The target is an NlpC/P60 domain-containing protein from Prevotellaceae, possibly a single domain of it.

Target sequence: MKQKILLCIMLVLLSSVDMTWAKGKRKKTRKTQRTETVYEEIENFDFLYTDDYDGTATFATSNSIMDQATALIGTRYRSGSKGPYAFDCSGFTSYVFGQHDINIGSSSRDQYARNIPIKRWEMQRGDLVFFTSPRSGRGVGHVGIVMDYDPINNTFTFIHASTNEGVKISSSTEGYYNRRYVGARRVAK

Starting minibinder sequence: MKLKRISVQKYGDYIIEIYRYIPPPPKKGSYYEVYWDVKVRKEGEEEAKRYRFKFTFEADEDDIDEDELDEILRKQYKEVILILKERFGIK

Predicted starting complex, target first:
């Protein structure tokens, strides 16, 4: 079957100057050449996708994890605790995923090391997000579960067991978390 | 060569699956092509729509820096999301 007519948004300027300054050395500025942005409605994915992939089921699992996590809001923080009556940061994430038979690792450092690295802008609901803490120096000291990602502002919300308030929702726009971001991980199955 | 699943997002009432494919360039001094394939389905509905976005960027004789490629791809990703939000009236 023939693909339908282009719904075109022409991105005109490869020569628009995108001067990127790297520390110590000037980076090369590559032009993004879009002679024409072609987006079109297609009937089926015809690249080497697996047709048995089910994004609906993946999102439903992430929602179920998030529903369980939000039901625990207000549960107190306690160092070394893994629930259900108190949590530390990695104890909370382990508990929530463990209720879905998913082993993400033990400590926040273990969870960071064993799960799949992703770029911040690839973030989705149910991903793990990691921060420094006062005692961890520049390394991982805290972990939460991504709730929502805003690709326009490159900001996110997450649910975690905070030291002072227990299980709660926080945002990357809060100065404390903004300056402590370490990275994100995707849970493997 | 192979498609990479980038993310599954919910914006408004829509579930959006996003995939990316970057074929090798045909030769040095030409362009890299970047394909973003997306599946958009309104929550509660069975029908989905699929779109293909195509971008190019300059492929000169020097190897592309990983950070530079990441920034190019991030900007394309953001633009795909903006177009989809406008197309489907998503705030």
């Amino acid at each position: 079957m023939k693909q339908k007519i282009l719904l075109c948004i022409m991105l005109v300027l490869l020569s628009s100057v995108d001067m990127t300054w790297a520390k110590g050395k000037r980076k090369k500025t590559r032009k993004t050449q879009r002679t024409e942005t072609v987006y079109e409605e297609i009937e089926n994915f015809d690249f080497l996708y697996t047709d048995d992939y089910d994004g609906t089921a993946t999102f439903a699992t992430s929602n179920s994890i998030m529903d369980q996590a939000t039901a625990l809001i207000g549960t107190r923080y306690r160092s070394g605790s893994k629930g259900p009556y108190a949590f530390d940061c990695s104890g909370f994430t382990s508990y929530v995923f463990g209720q879905h038979d998913i082993n993400i690792g033990s400590s926040s450092r273990d969870q960071y090391a064993r799960n799949i690295p992703i770029k911040r802008w690839e973030m989705q609901r149910g991903d793990l997000v990691f921060f420094t803490s006062p005692r961890s120096g520049r390394g991982v000291g805290h972990v939460g579960i991504v709730m929502d990602y805003d690709p326009i502002n490159n900001t996110f919300t997450f649910i975690h067991a905070s030291t002072n308030e227990g299980v709660k929702i926080s945002s990357s726009t809060e100065g404390y978390y903004n300056r402590r971001y370490v990275g994100a991980r995707r849970v493997a199955k | 060569m192979k498609l990479k699943r980038i993310s599954v997002q919910k914006y408004g009432d829509y579930i959006i699956e996003i995939y990316r494919y970057i074929p090798p360039p045909p030769k040095k001094g030409s362009y890299y092509e970047v394909y973003w394939d997306v599946k958009v389905r309104k929550e509660g509905e069975e029908e989905a729509k699929r779109y293909r976005f195509k971008f190019t960027f300059e492929a000169d004789e020097d190897d592309i820096d990983e950070d530079e490629l990441d920034e190019i791809l991030r900007k394309q990703y953001k633009e795909v999301i903006l177009i989809l939000k406008e197309r489907f009236g998503i705030k």

Nothing here has been tested at the bench: the structures and all effects on binding are computed predictions.

What does p.Lys54Arg do in the binder's fourth strand?

Prediction: The variant ranks about level with the starting design, which remains the incumbent, or best design so far. Lysine and arginine both make a backbone-to-backbone hydrogen bond with target Val38, a link that needs no particular side chain. New contacts from binder Phe55 to target Thr35 and from binder Asp60 to target Lys31 bring no clear benefit.

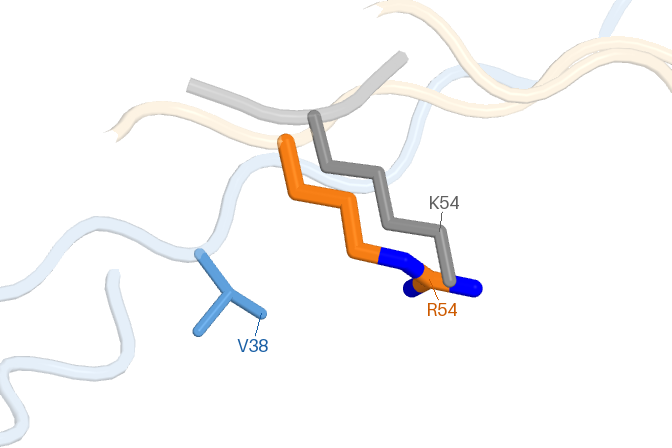
The p.Lys54Arg site beside target Val38, with the old side chain in gray, the new one in orange and target residues in blue. Dashes in these pictures mark polar contacts in a single prediction; a bond that most other predictions lack is treated as absent in the text.

How does p.Leu3Glu fare in the binder's N-terminal loop?

Prediction: It ranks much the same, and the incumbent stays. Leucine lies against target Phe47 and Tyr49, whereas glutamate keeps only Tyr49. A charged group is a less natural partner for these rings, but salt bridges from binder Lys39 and Arg50 to target Asp46 appear and may offset the loss.

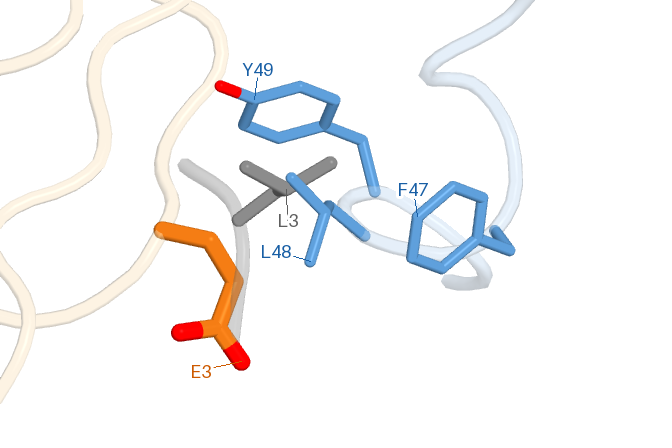
The p.Leu3Glu site with target Phe47, Leu48 and Tyr49.

What happens with p.Val8Glu, in the binder's first strand?

Prediction: The ranking hardly moves, so valine is kept. Glutamate preserves valine's contact with target Phe59 and its backbone hydrogen bond to target Gln124, and adds a hydrogen bond to the Phe59 backbone. Next door, binder Gln9 loses its bond to the backbone of target Met123, so the changes may simply cancel.

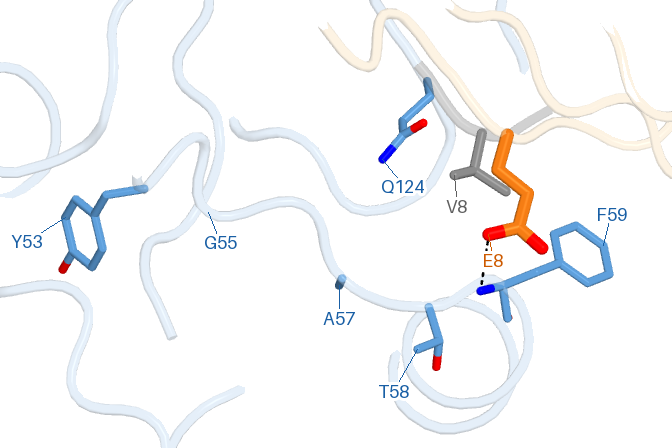
The p.Val8Glu site amid target residues including Thr58, Phe59 and Gln124.

What comes of p.Asp70Tyr, in the binder's helix?

Prediction: This variant ranks far worse and is dropped. Aspartate touches target Lys119 and hydrogen-bonds to target Trp121. Tyrosine touches both but makes no such bond, and binder Lys78 also loses its hydrogen bond to the backbone of target Ile152. The site probably suits a compact hydrogen-bond acceptor, whose negative charge may also be welcome near Lys119.

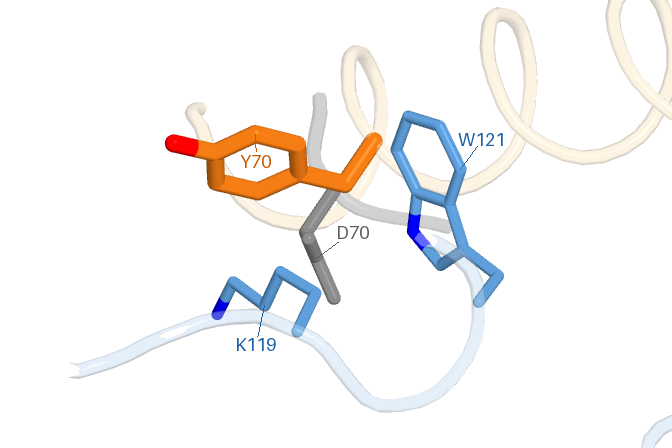
The p.Asp70Tyr site with target Lys119 and Trp121.

Further along the helix, what is the effect of p.Lys75Tyr?

Prediction: There is no real change in rank, and lysine stays. Its salt bridge with target Asp18 gives way to a glancing contact between tyrosine and target Val12. The bridge from binder Lys49 to target Glu41 also goes, suggesting that neither charge pair contributes much.

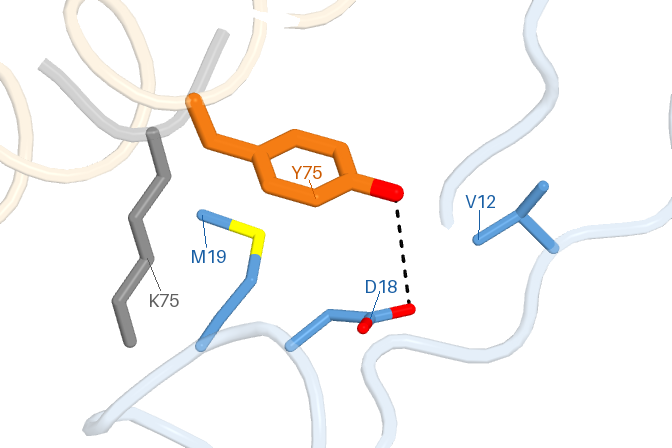
The p.Lys75Tyr site with target Val12, Asp18 and Met19.

How does p.Glu58Asp compare, in the binder's fourth strand?

Prediction: It roughly ties with the incumbent and is not adopted. Both acids only brush target Arg30 and Gln33. Shortening the side chain while keeping its charge seems to matter little at so loose a contact.

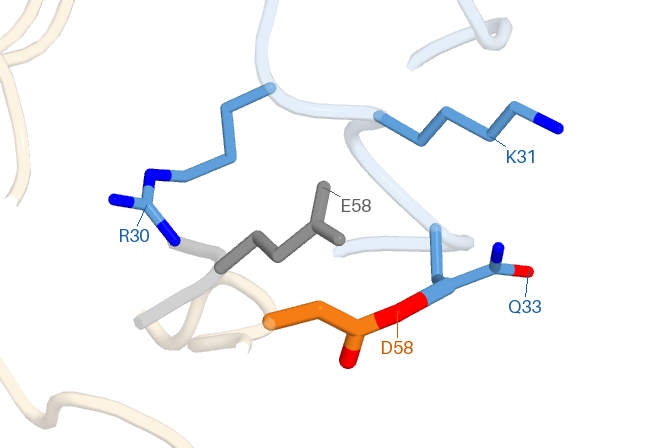
The p.Glu58Asp site with target Arg30, Lys31 and Gln33.

Where does p.Ile15Tyr, in the binder's second strand, leave the design?

Prediction: The design ranks worse, so isoleucine is retained. Tyrosine keeps the contact with target Phe59 and reaches target Asn63 too, but the binder's first strand changes partners. Its Gln9 and Lys10 gain hydrogen bonds to target Tyr149 and Asp148, while its Arg5 leaves target Tyr53 and its Ile6 leaves target Glu122 and Arg186. The larger ring may unsettle that strand at a cost exceeding the gains.

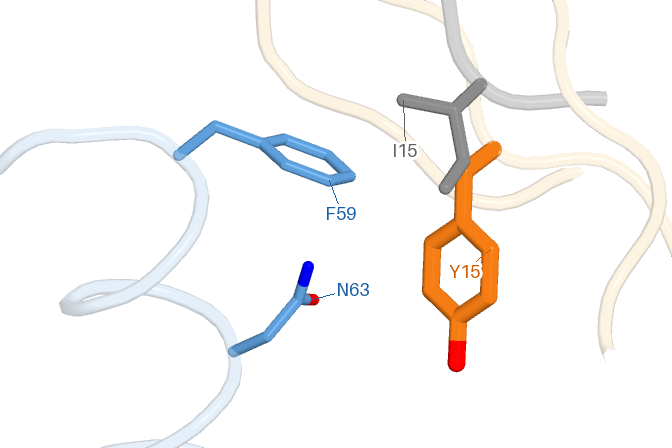
The p.Ile15Tyr site with target Phe59 and Asn63.

What follows from p.Asp65Ser, in the loop before the binder's helix?

Prediction: The rank is essentially unchanged, and aspartate remains. Neither residue has a lasting contact with the target, which probably explains why the charge is dispensable. Far along the chain, binder Lys2 and Leu3 gain contacts around target Leu48 and Thr50, to no evident advantage.

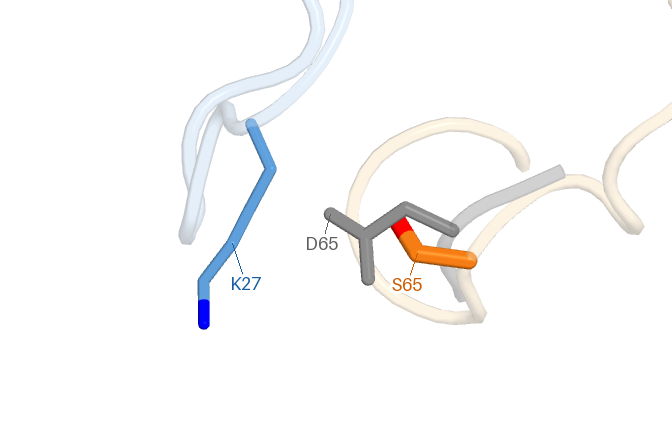
The p.Asp65Ser site with target Lys27.

What does p.Arg50Lys mean for the binder's fourth strand?

Prediction: The two designs rank alike, leaving the incumbent in place. Lysine keeps arginine's backbone pairing with target Ile42 and still rests against target Ile42 and Phe45, giving up only target Asn44. Either long, basic side chain appears to cover this nonpolar patch adequately.

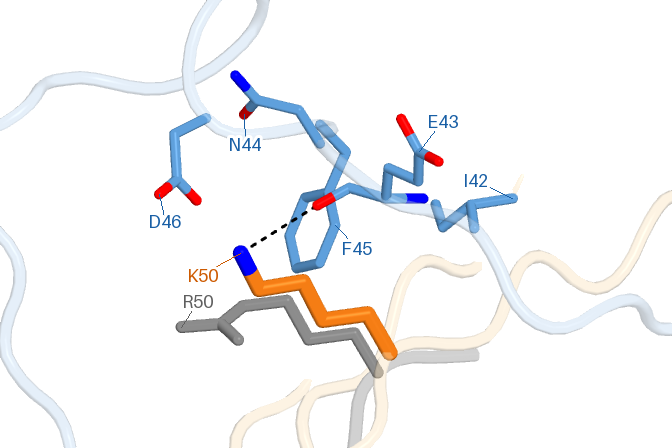
The p.Arg50Lys site along target Ile42 to Asp46.

How is p.Leu73Gln received in the binder's helix?

Prediction: It ranks neither better nor worse, and leucine is kept. Both side chains lie against target Trp121. Glutamine is polar at its tip, but its methylene groups can still meet an indole ring, which may be all this position requires.

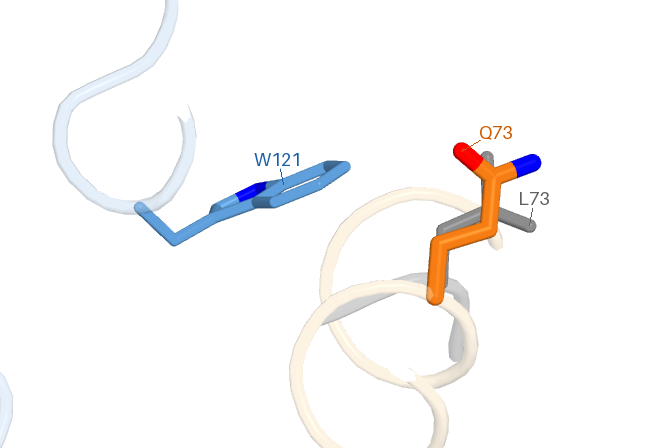
The p.Leu73Gln site with target Trp121.

Back in the binder's N-terminal loop, what about p.Leu3Ser?

Prediction: The variant ranks on a par with the incumbent and is set aside. Serine loses leucine's contact with target Phe47, keeps target Tyr49 and hydrogen-bonds to the backbone of target Leu48. As with glutamate here, binder Lys39 and Arg50 gain salt bridges to target Asp46. Together, the two variants suggest that position 3 need not be hydrophobic.

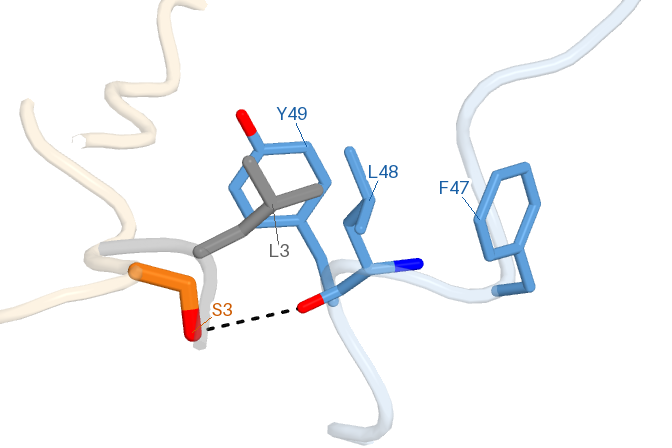
The p.Leu3Ser site with target Phe47, Leu48 and Tyr49.

What is the result of p.Tyr31Arg, in the binder's third strand?

Prediction: No appreciable difference in rank emerges, so tyrosine stays. Neither the aromatic ring nor the positive side chain engages the target consistently. The salt bridge between binder Lys49 and target Glu41 disappears, again with no apparent cost.

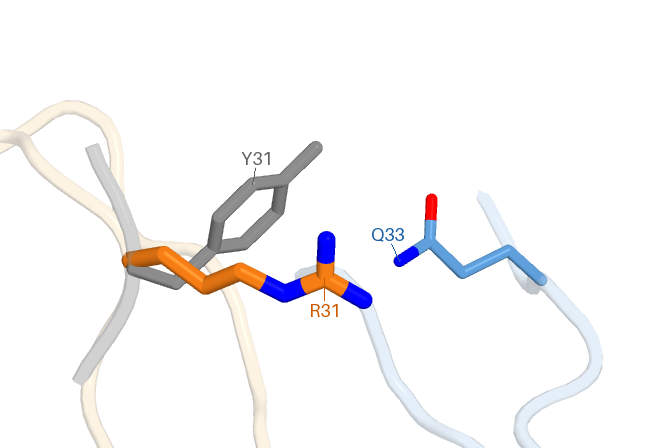
The p.Tyr31Arg site with target Gln33.

How does the binder's first strand respond to p.Ile6Asp?

Prediction: The replacement ranks worse and is discarded. Isoleucine sits against target Glu122, and its backbone hydrogen-bonds to target Arg186. Aspartate loses both interactions and merely grazes Arg186. Putting an acid near Glu122 plausibly causes repulsion as well as removing nonpolar surface, and a new salt bridge from binder Arg20 to that glutamate does not make up the difference.

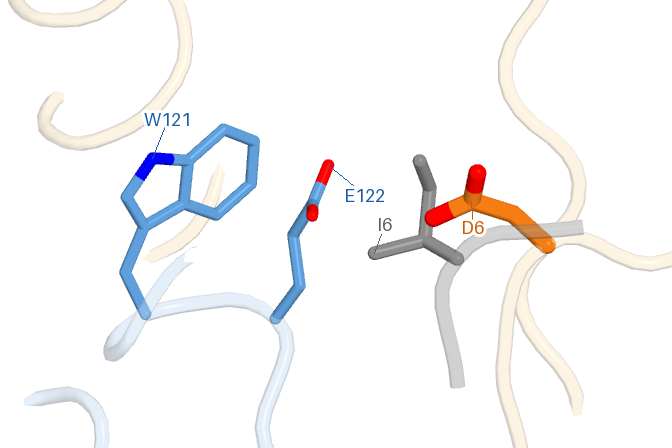
The p.Ile6Asp site with target Trp121 and Glu122.

One position earlier in that strand, what does p.Arg5Tyr do?

Prediction: It ranks better and becomes the incumbent, so Tyr5 is carried forward. Arginine contacts target Tyr53 alone. Tyrosine keeps that partner, and also lies against target Gln124 and hydrogen-bonds to it. Binder Glu17 meanwhile gains hydrogen bonds to the side chain and backbone of target Thr56. A rigid ring with a polar tip seems well matched to this mixed aromatic and polar surface.

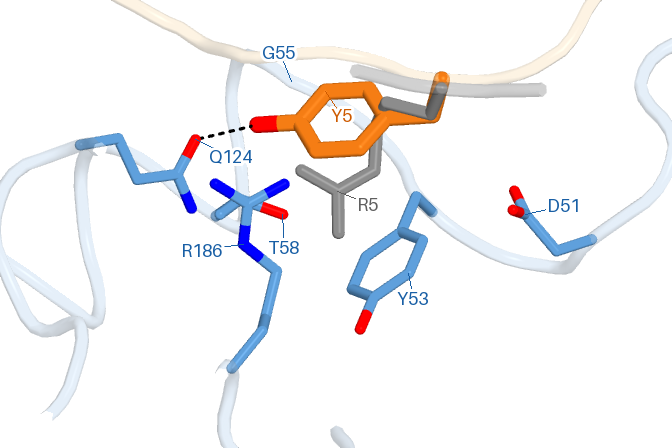
The p.Arg5Tyr site amid target residues including Tyr53, Gln124 and Arg186.

With Tyr5 in place, how does p.Arg52Lys fare in the binder's fourth strand?

Prediction: It ranks about even with the incumbent, which keeps its arginine. Arg52 pairs through its backbone with target Glu40, touches target Ile42 and Phe47, and forms a salt bridge with target Asp46. With lysine the binder shifts: position 52 takes over the backbone pairing with Ile42 from binder Arg50, and touches Ile42 and target Phe45. The model apparently finds the two alignments comparable, so even a conservative replacement can alter the predicted arrangement.

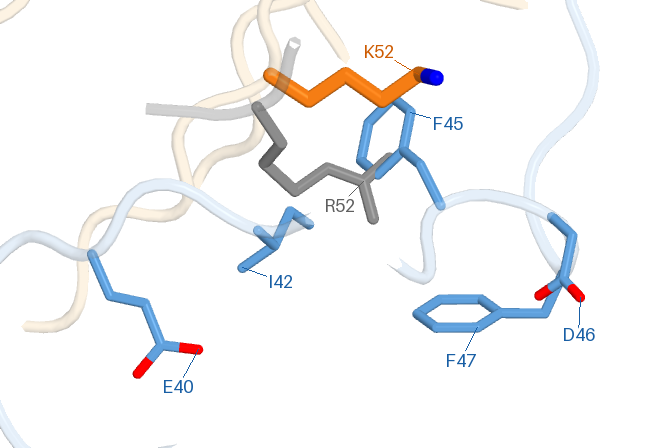
The p.Arg52Lys site with target Glu40, Ile42, Phe45, Asp46 and Phe47.

What happens when p.Arg74Tyr is made in the binder's helix?

Prediction: Ranking better than the incumbent, this variant takes its place. Arginine touches only target Trp121. Tyrosine retains that contact, extends to target Asn154 and hydrogen-bonds to the backbone of target Pro151. Binder Lys78 loses its hydrogen bond to the backbone of target Ile152 but gains contact with Pro151. The ring probably helps by spanning from the tryptophan to the neighbouring loop, where its hydroxyl can find a partner.

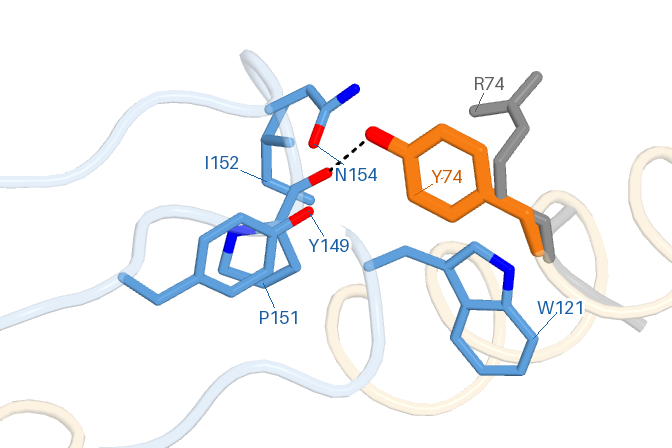
The p.Arg74Tyr site with target Trp121, Tyr149, Pro151, Ile152 and Asn154.

Which design is best overall?

Prediction: The one carrying p.Arg5Tyr+p.Arg74Tyr, which ranks far better than the starting design and has a confidently modelled interface.

Final sequence: MKLKYISVQKYGDYIIEIYRYIPPPPKKGSYYEVYWDVKVRKEGEEEAKRYRFKFTFEADEDDIDEDELDEILYKQYKEVILILKERFGIK

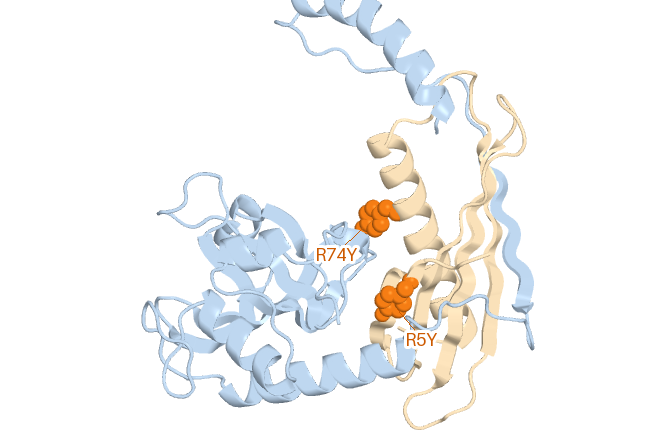
The whole final complex, with the target in pale blue, the binder in pale orange and the side chains that differ from the start as orange spheres.

What does this target want from a binder?

The predictions favor tyrosine where a ring and a hydrogen bond can both be used: at binder position 5, against target Tyr53 and Gln124, and at position 74, among target Trp121, Pro151 and Asn154. They also favor keeping aspartate at 70 to hydrogen-bond with target Trp121, and isoleucine at 6 and 15, against target Glu122 and Phe59 respectively.

In the final model, binder positions 50, 52, 54 and 56 pair through their backbones with target Ile42, Glu40, Val38 and Glu36, and either arginine or lysine serves at the first three. Binder Trp36, Leu73 and Tyr77 help surround target Trp121, while binder Tyr11, Ile81 and Leu82 cover target Pro151 and Ile152. Of these, only Leu73 is varied, and it tolerates glutamine. Binder positions 3, 8, 31, 58, 65 and 75 accept the replacements tried without benefit.

The predictions argue against an acid at binder position 6 and a bulky ring at 15 or, above all, 70. Tyrosine is favored where it adds a hydrogen bond to existing contacts, and disfavored where it removes the bond to target Trp121 or appears to disturb the binder's first strand.